Scientist: The surface our minibinder covers is a stretch of strands and neighboring loops on a PPC domain-containing protein.

The target is: MITPSTVQLLKHPGPVSPTRRDVMAGQNQKTYRIVLRGGASLYDSVASAMAAAGVSAAALNIEHAVFSHLRYFLITTSPDIEQVAHYTTPLDLECTAMLVGAGATVGTTDQGKLAIHCHGLVTTDSGELVGGHFLTEHCILAEDGVAYLNTLGHMNLVIGVDPEIRTPVFQPSYREA

The starting binder is: GSSVVSLFLDLESKRGLKFSAMVLVRDPDPETERKVKRMNELVRELEENEDDDEKFFSILRELARIFFSFIFIY

Backbone model:
């Protein structure tokens, strides 16, 4: 079955959580230009930078990245998406892939481990275009790359199931002083 | 409530392109709807320009810029 290319806004009519936070002010925000180390995972370079900056939350803007290995999920666009996002089994791309664009947020799991929520699109040497949700621990840089880390020094972003869409997402809170 | 913006590209016949992604959007507003409309225009332009590499990748980068402008704090 061939699905036409499309962009959809799928509105979920369910109730708004009474504990929802829509706006939070950040303090001690800094921008760091970081190297994404060739031969290392995207995760490792970002984790090193987060540790050096002493923060647990940040936005990540990837300026330049070429991967030698990319592991990712695809996301279904079916009507059933209203309940839970449907990802494929993990897919592996075992060739040189250049990043076209990505969006990324850095936070932690409920166990305190650094987590990166990254979606991206790459092009290969053969001209293929693939991407989705990156499994950043398994996305290996072929050469040094560049990213910008915009820290959120007075905030935590912790993965938790969102009661409105029943999907794990980063939940913001203020850091205790 | 919360919404999802999904992007699906299937240009496999000419470019070997297949891509899907979703992003969570809190309280979609008219700007969100305008972005979705614009992205669909760009998808049609990609299809119309599959044979022109310069135009195709220019359109693809603009599409990616808009889609990845949605923020994933949630």
């Amino acid at each position: 079955m061939i699905t036409p290319s499309t962009v959809q806004l799928l509105k979920h009519p369910g109730p708004v959580s009474p504990t929802r936070r829509d706006v939070m002010a950040g303090q001690n925000q800094k921008t760091y230009r970081i190297v994404l180390r060739g031969g290392a995972s995207l995760y490792d370079s970002v984790a090193s930078a987060m540790a050096a900056a002493g923060v647990s939350a940040a936005a990540l803007n990837i300026e330049h990245a070429v991967f030698s290995h990319l592991r990712y999920f695809l996301i279904t666009t079916s009507p059933d998406i209203e309940q839970v996002a449907h990802y494929t089994t993990p897919l592996d791309l075992e060739c040189t892939a250049m990043l076209v664009g990505a969006g990324a947020t850095v936070g932690t799991t409920d166990q305190g481990k650094l987590a990166i929520h990254c979606h991206g699109l790459v092009t290969t040497d053969s001209g293929e275009l693939v991407g989705g949700h990156f499994l950043t621990e398994h996305c290996i840089l072929a050469e040094d790359g560049v990213a910008y880390l915009n820290t959120l020094g007075h905030m935590n972003l912790v993965i938790g199931v969102d009661p409105e869409i029943r999907t794990p997402v980063f939940q913001p809170s203020y850091r205790e002083a | 409530g919360s919404s999802v913006v999904s992007l699906f590209l299937d240009l496999e016949s000419k470019r070997g392109l297949k891509f899907s992604a979703m992003v969570l959007v809190r309280d979609p507003d008219p700007e969100t709807e305008r972005k979705v409309k614009r992205m669909n225009e760009l998808v049609r332009e990609l299809e119309e320009n599959e044979d022109d590499d310069e135009k195709f990748f220019s359109i693809l980068r603009e599409l990616a810029r808009i889609f990845f402008s949605f923020i994933f704090i949630y």

Colleague: All structures and outcomes here come from computation, not experiment. Each mutant is made from and compared with the parent sequence, the best design so far. Replaced residues are the binder's, and the residues they touch are the target's.

Scientist: What does Ala21Ile+Tyr74Gln do?

Colleague: Ala21, in strand 2, grazes Ile75 and His119, while terminal Tyr74 hydrogen-bonds to the Arg21 and Asp22 backbones. The mutant ranks about the same. Gln74 loses its hold and the binder shifts, pairing Ile21 with Thr6 and Gln8, perhaps in compensation.

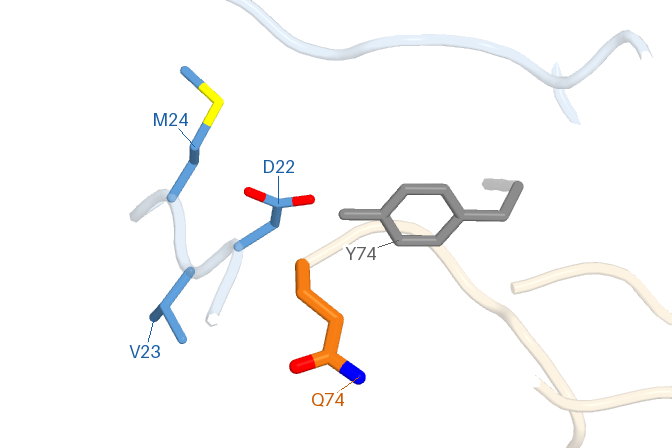
Tyr74Gln near target Asp22 and Met24, with the old side chain gray, the new one orange and target residues blue. These views use one predicted model apiece and draw its polar contacts as dashes; only those that persist from model to model count as bonds in the text.

Scientist: And Val36Ile+Phe72Leu?

Colleague: Val36, in helix 1, rests on Val7, and loop residue Phe72 on His119. Predicted binding is essentially unchanged. Both replacements stay hydrophobic and keep their partners, but reaching Leu9, Gly103 and Thr105 brings no evident benefit.

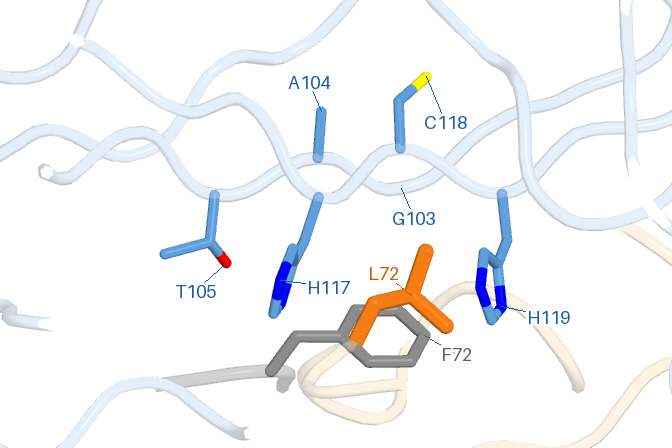
Phe72Leu beside target Gly103, Thr105 and His119.

Scientist: What about Val4Ser+Asp27Glu+Phe72Ile, all in loops?

Colleague: Val4 pairs backbones with Leu10, Asp27 forms a salt bridge with Arg20, and Phe72 touches His119. The ranking hardly moves. In a shifted pose, Glu27 bridges to Lys11 and Ile72 meets Gly103, apparently an even trade.

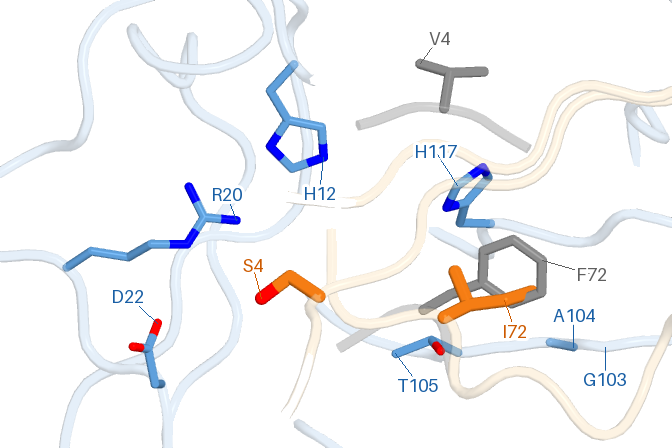
Phe72Ile and Val4Ser with target His12, Arg20 and Gly103.

Scientist: How does Arg26Ala+Met39Phe+Phe68Asp fare?

Colleague: Arg26 bridges to Asp162 and Glu164, Met39 touches Val7, and Phe68, in helix 2, covers the strands around Gly101 and His119. The mutant ranks level with the parent sequence. Its placement is too uncertain for a structural explanation.

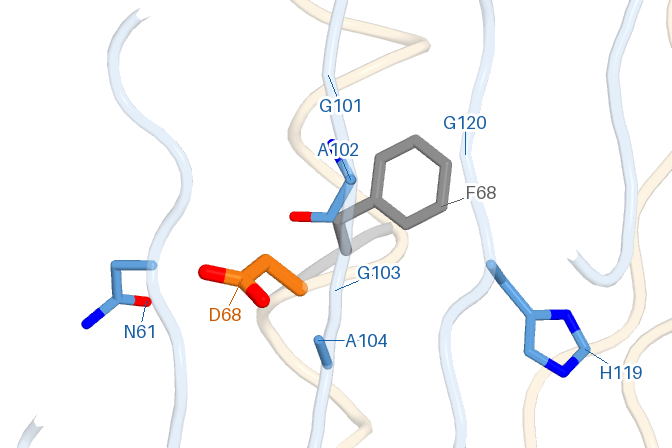
Phe68Asp, overlaid on the earlier pose, near target Gly101 and His119.

Scientist: What happens with Lys18Ile+Arg44His?

Colleague: Lys18, in strand 2, pairs backbones with Leu129, and helical Arg44 hydrogen-bonds to Ser5. There is little predicted change. Both contacts vanish as the binder shifts, possibly offset by binder Phe8 meeting Ile75.

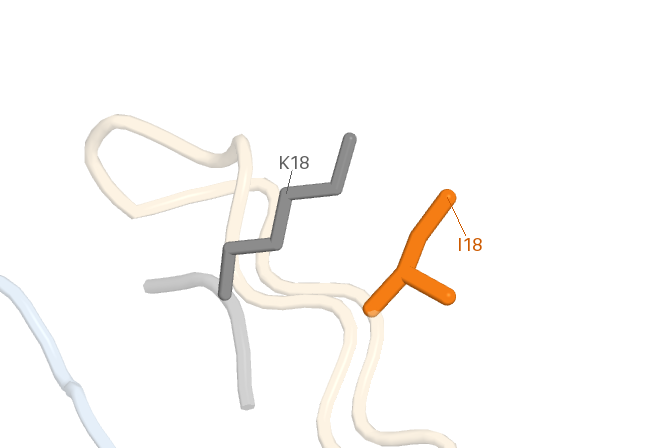
Lys18Ile, with no target residue close enough to show.

Scientist: And Lys18Phe+Val43Leu+Tyr74Asn?

Colleague: Lys18 holds Leu129, Val43 touches Ser5, and Tyr74 lies against Arg21 and Pro172. The result is comparable by the score, without a reliable pose to interpret.

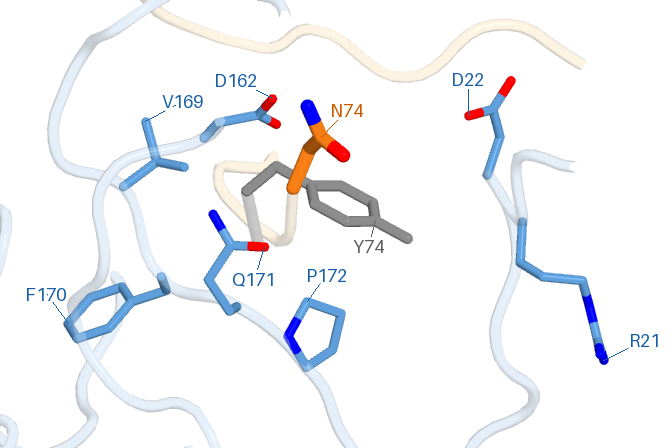
Tyr74Asn near target Arg21, Asp22 and Pro172.

Scientist: What of Phe8Glu+Phe68Ile?

Colleague: Phe8, in strand 1, touches Thr3 and Pro4 and pairs with Thr6, while Phe68 covers the Gly101 patch. The ranking stays similar. Glu8 only brushes Thr6 and Ile68 covers less surface, so the contacts don't explain the tie.

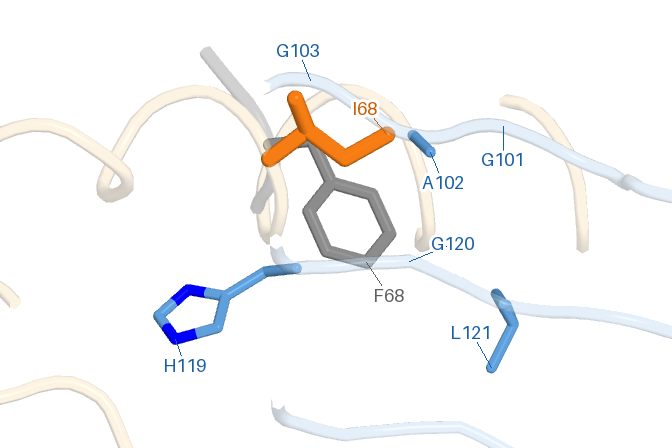
Phe68Ile over target Gly101, Ala102 and His119.

Scientist: How about Arg15Asn+Met22Val+Arg44His?

Colleague: Loop residue Arg15 skims Gly127 and Glu128, Met22 in strand 2 touches Ile75 and Ala85, and Arg44 bonds to Ser5. This ranks about even. The binder shifts, with Val22 meeting Leu10 and Ile75 and His44 disengaged.

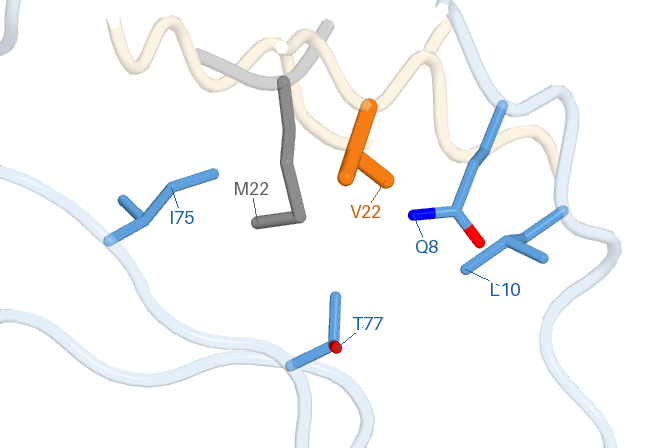
Met22Val near target Leu10 and Ile75.

Scientist: And Ser3Asn+Leu9Met+Asp27Glu?

Colleague: Ser3 lies loosely near Lys11, binder Leu9 grazes Ser5, and Asp27 bridges to Arg20. Predicted binding holds steady, so the starting design remains the parent sequence. The pose shifts and Glu27 takes Lys11, seemingly just exchanging positive partners.

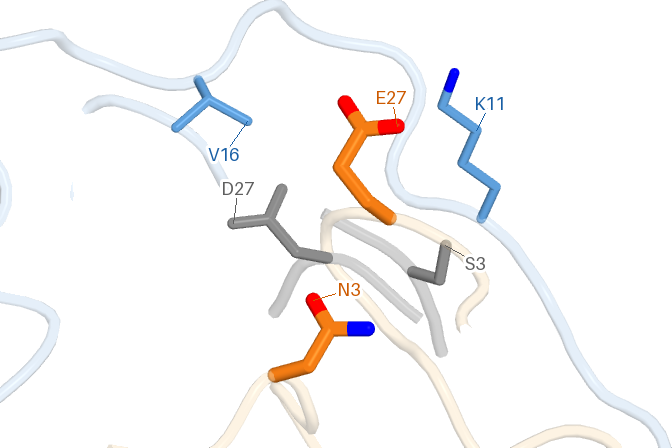
Asp27Glu and Ser3Asn near target Lys11 and Val16.

Scientist: What does Val4Ser+Ser6Thr+Ile71Gln do?

Colleague: Val4 and Ser6 pair backbones with Leu10 and Gln8, while Ile71 in helix 2 has no lasting contact. The mutant ranks far better and becomes the parent sequence. The strand pairing slides by two residues: binder Ser4, Thr6 and Phe8 now pair with His12, Leu10 and Gln8. Ser4 also hydrogen-bonds to Arg20 and Glu164, and Thr6 to His12. Small hydroxyl side chains plausibly suit this polar corner, though no replacement is tested alone. Gln71 merely grazes Thr105.

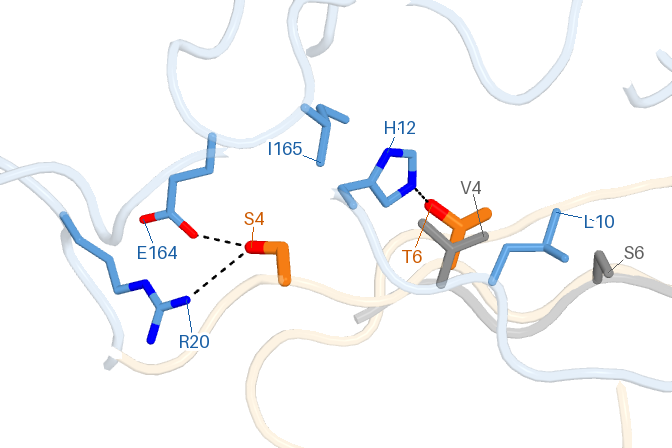
Val4Ser and Ser6Thr with target Leu10, His12, Arg20 and Glu164.

Scientist: And Thr6Gln+Leu7Phe+Met22Leu?

Colleague: Thr6 holds Leu10 and His12, Leu7 rests on Leu9, and Met22 contacts Ile75 and His119. These replacements are predicted to weaken binding greatly. The binder docks differently, with Gln6 and Leu22 on Ile75 and Phe7 on Gly131. Bulkier side chains may not fit strand 1's alignment.

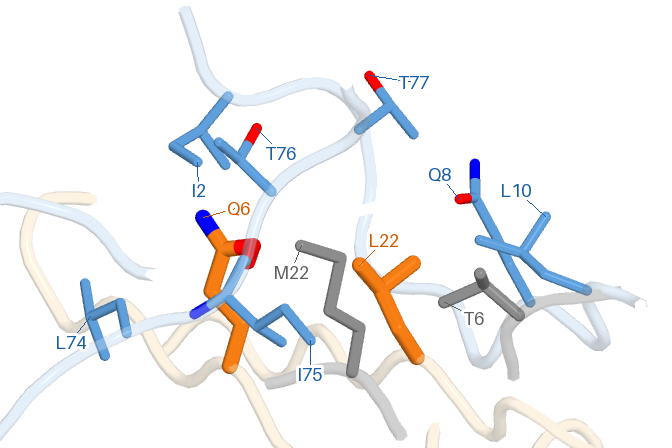
Met22Leu and Thr6Gln near target Gln8, Ile75 and Thr76.

Scientist: How does Phe8His+Ser20Val+Ala21Val fare?

Colleague: Phe8 nestles against Leu10, Ile75 and Thr77, Ser20 hydrogen-bonds to the Ile75 backbone, and Ala21 touches His119. It ranks worse. His8 loses Ile75 and Thr77, Val20 lacks the bonding hydroxyl, and binder Lys18 unpairs from Leu129 and Gly131. Any of these losses could contribute.

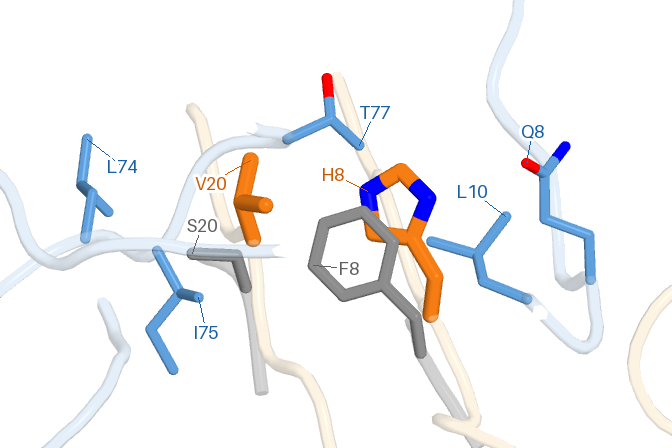
Phe8His and Ser20Val near target Leu10, Ile75 and Thr77.

Scientist: What about Leu7Val+Phe8Tyr+Glu12Asn, all in strand 1?

Colleague: Leu7 touches Leu9, Phe8 sits among Leu10, Ile75 and Thr77, and Glu12 contacts Ile2 and Ser5. Superior by the score, this becomes the parent sequence. Tyr8 keeps the ring's packing and adds a hydrogen bond to the Ile75 backbone, while Asn12 bonds to the Thr3 backbone. Together these probably outweigh Val7's looser contact.

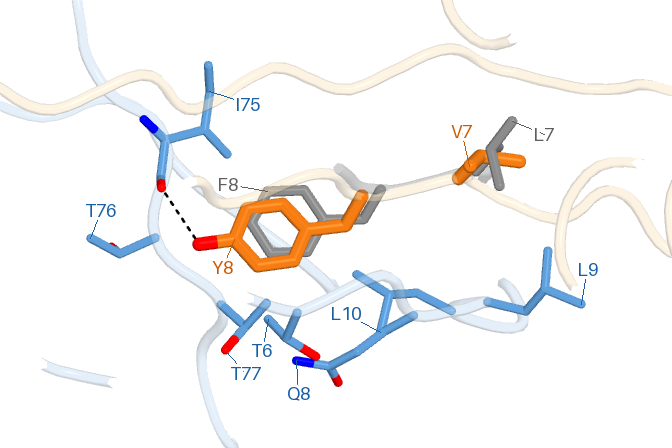
Phe8Tyr and Leu7Val with target Leu9, Leu10 and Ile75.

Scientist: And Leu11Tyr+Asn12Ser+Leu24Glu?

Colleague: Leu11 skims Ser5, Asn12 bonds to Thr3, and Leu24 in strand 2 lies against Ile165 and Val169. The mutant ranks far worse. Tyr11 settles on Ser5, but Ser12 loses Thr3, and Glu24 gives up Val169 while bonding to His12. Putting a charge against a hydrophobic patch may be part of the cost.

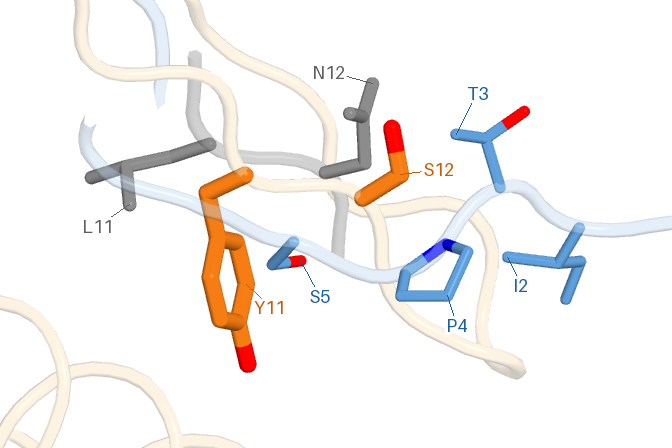
Asn12Ser and Leu11Tyr near target Thr3 and Ser5.

Scientist: What happens with Met22Glu+Ala64Leu?

Colleague: Met22 contacts Ile75, Tyr87 and His119, while Ala64 in helix 2 has no regular partner. The pair is predicted to strengthen binding and is carried forward. Leu64 reaches Leu121, as binder Leu17 now does, and Glu22 keeps only Ile75. Fuller hydrophobic cover of Leu121 is a likely reason, though the two effects aren't separated.

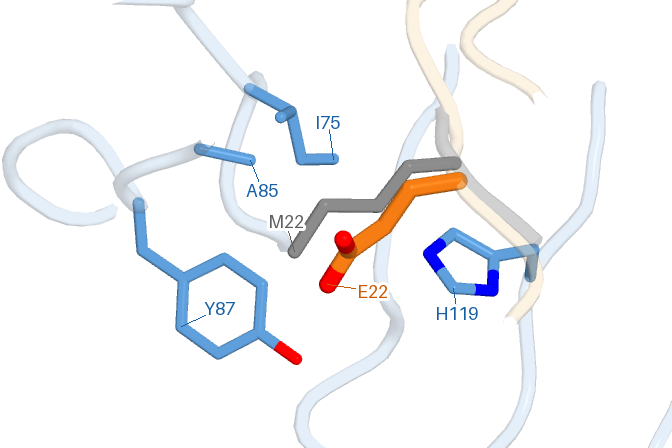
Met22Glu near target Ile75, Tyr87 and His119.

Scientist: How about Leu17His+Phe19Arg+Met39Ile?

Colleague: In strand 2, Leu17 covers Leu121 and Leu129, and Phe19 lies across Leu121 and nearby glycines. Met39 touches Val7. This one is inferior by the score. Ile39 keeps Val7, but His17 makes little contact, and Arg19 leaves the glycines for Leu129 and Val130. Polar side chains probably suit this nonpolar patch poorly.

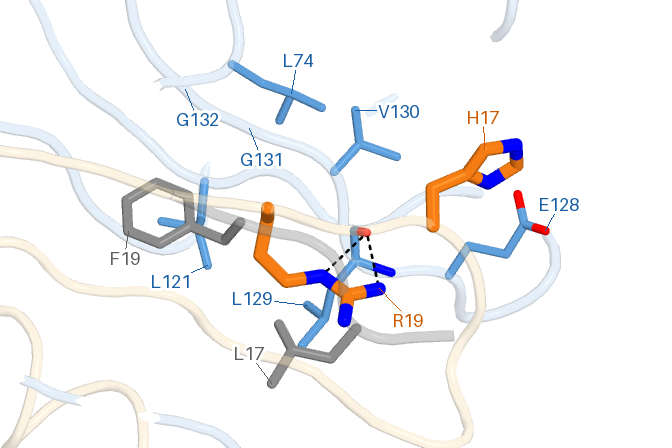
Phe19Arg and Leu17His near target Leu121, Leu129 and Gly131.

Scientist: And Ser20Asn+Arg26Lys?

Colleague: Ser20 bonds to the Ile75 backbone, and loop residue Arg26 bridges to Asp162. The mutant ranks worse. Both interactions survive, and Lys26 adds hydrogen bonds to Arg20 and Gln171, so the contacts leave the decline unexplained.

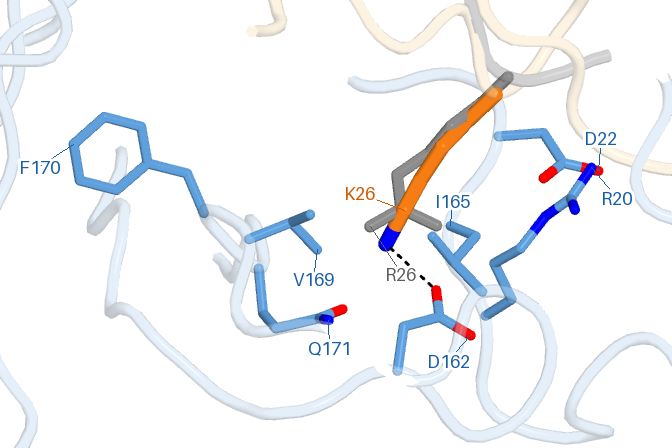
Arg26Lys with target Arg20, Asp162 and Gln171.

Scientist: What does Asp27Ser+Val36Ile+Phe72Leu do?

Colleague: Asp27 sits against like-charged Asp22, Val36 touches Leu9, and Phe72 grazes Ala104. The ranking is about the same, and the parent sequence stays. Ser27 hydrogen-bonds to Asp22 and Ile36 adds Val7, but binder Val5 loses Leu9, perhaps cancelling any gain.

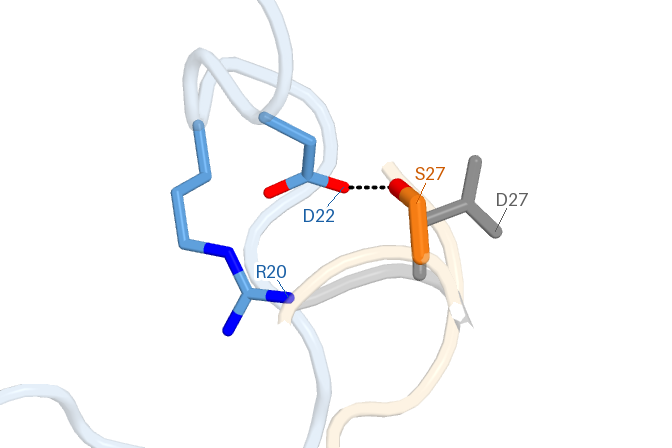
Asp27Ser beside target Arg20 and Asp22.

Scientist: Which design is best overall?

Colleague: The one carrying Val4Ser+Ser6Thr+Ile71Gln, Leu7Val+Phe8Tyr+Glu12Asn and Met22Glu+Ala64Leu. It ranks far better than the start, with a confidently predicted interface.

Its sequence is: GSSSVTVYLDLNSKRGLKFSAEVLVRDPDPETERKVKRMNELVRELEENEDDDEKFFSILRELLRIFFSFQFIY

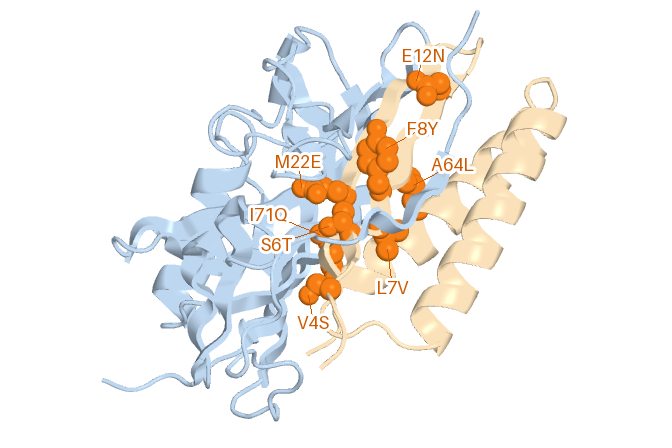
The final complex, with the target pale blue, the binder pale orange and side chains that differ from the start as orange spheres.

Scientist: So what does this target want from a binder?

Colleague: The predictions favor backbone pairing on two fronts: binder Thr6, Tyr8 and Asp10 along target Leu10, Gln8 and Thr6, and binder Lys18 along target Leu129 and Gly131. They favor small hydroxyl side chains at binder positions 4, 6 and 20, asparagine at 12, and tyrosine at 8, which both packs and hydrogen-bonds.

Hydrophobic side chains supply much of the rest: binder Leu17, Phe19, Leu60 and Leu64 around target Leu121, and binder Leu24 against Ile165 and Val169. Because the replacements come in groups, the cautions are inferences. The predictions disfavor extra bulk at binder positions 6 and 7, replacing Ser20, and polar or charged residues at 17, 19 and 24.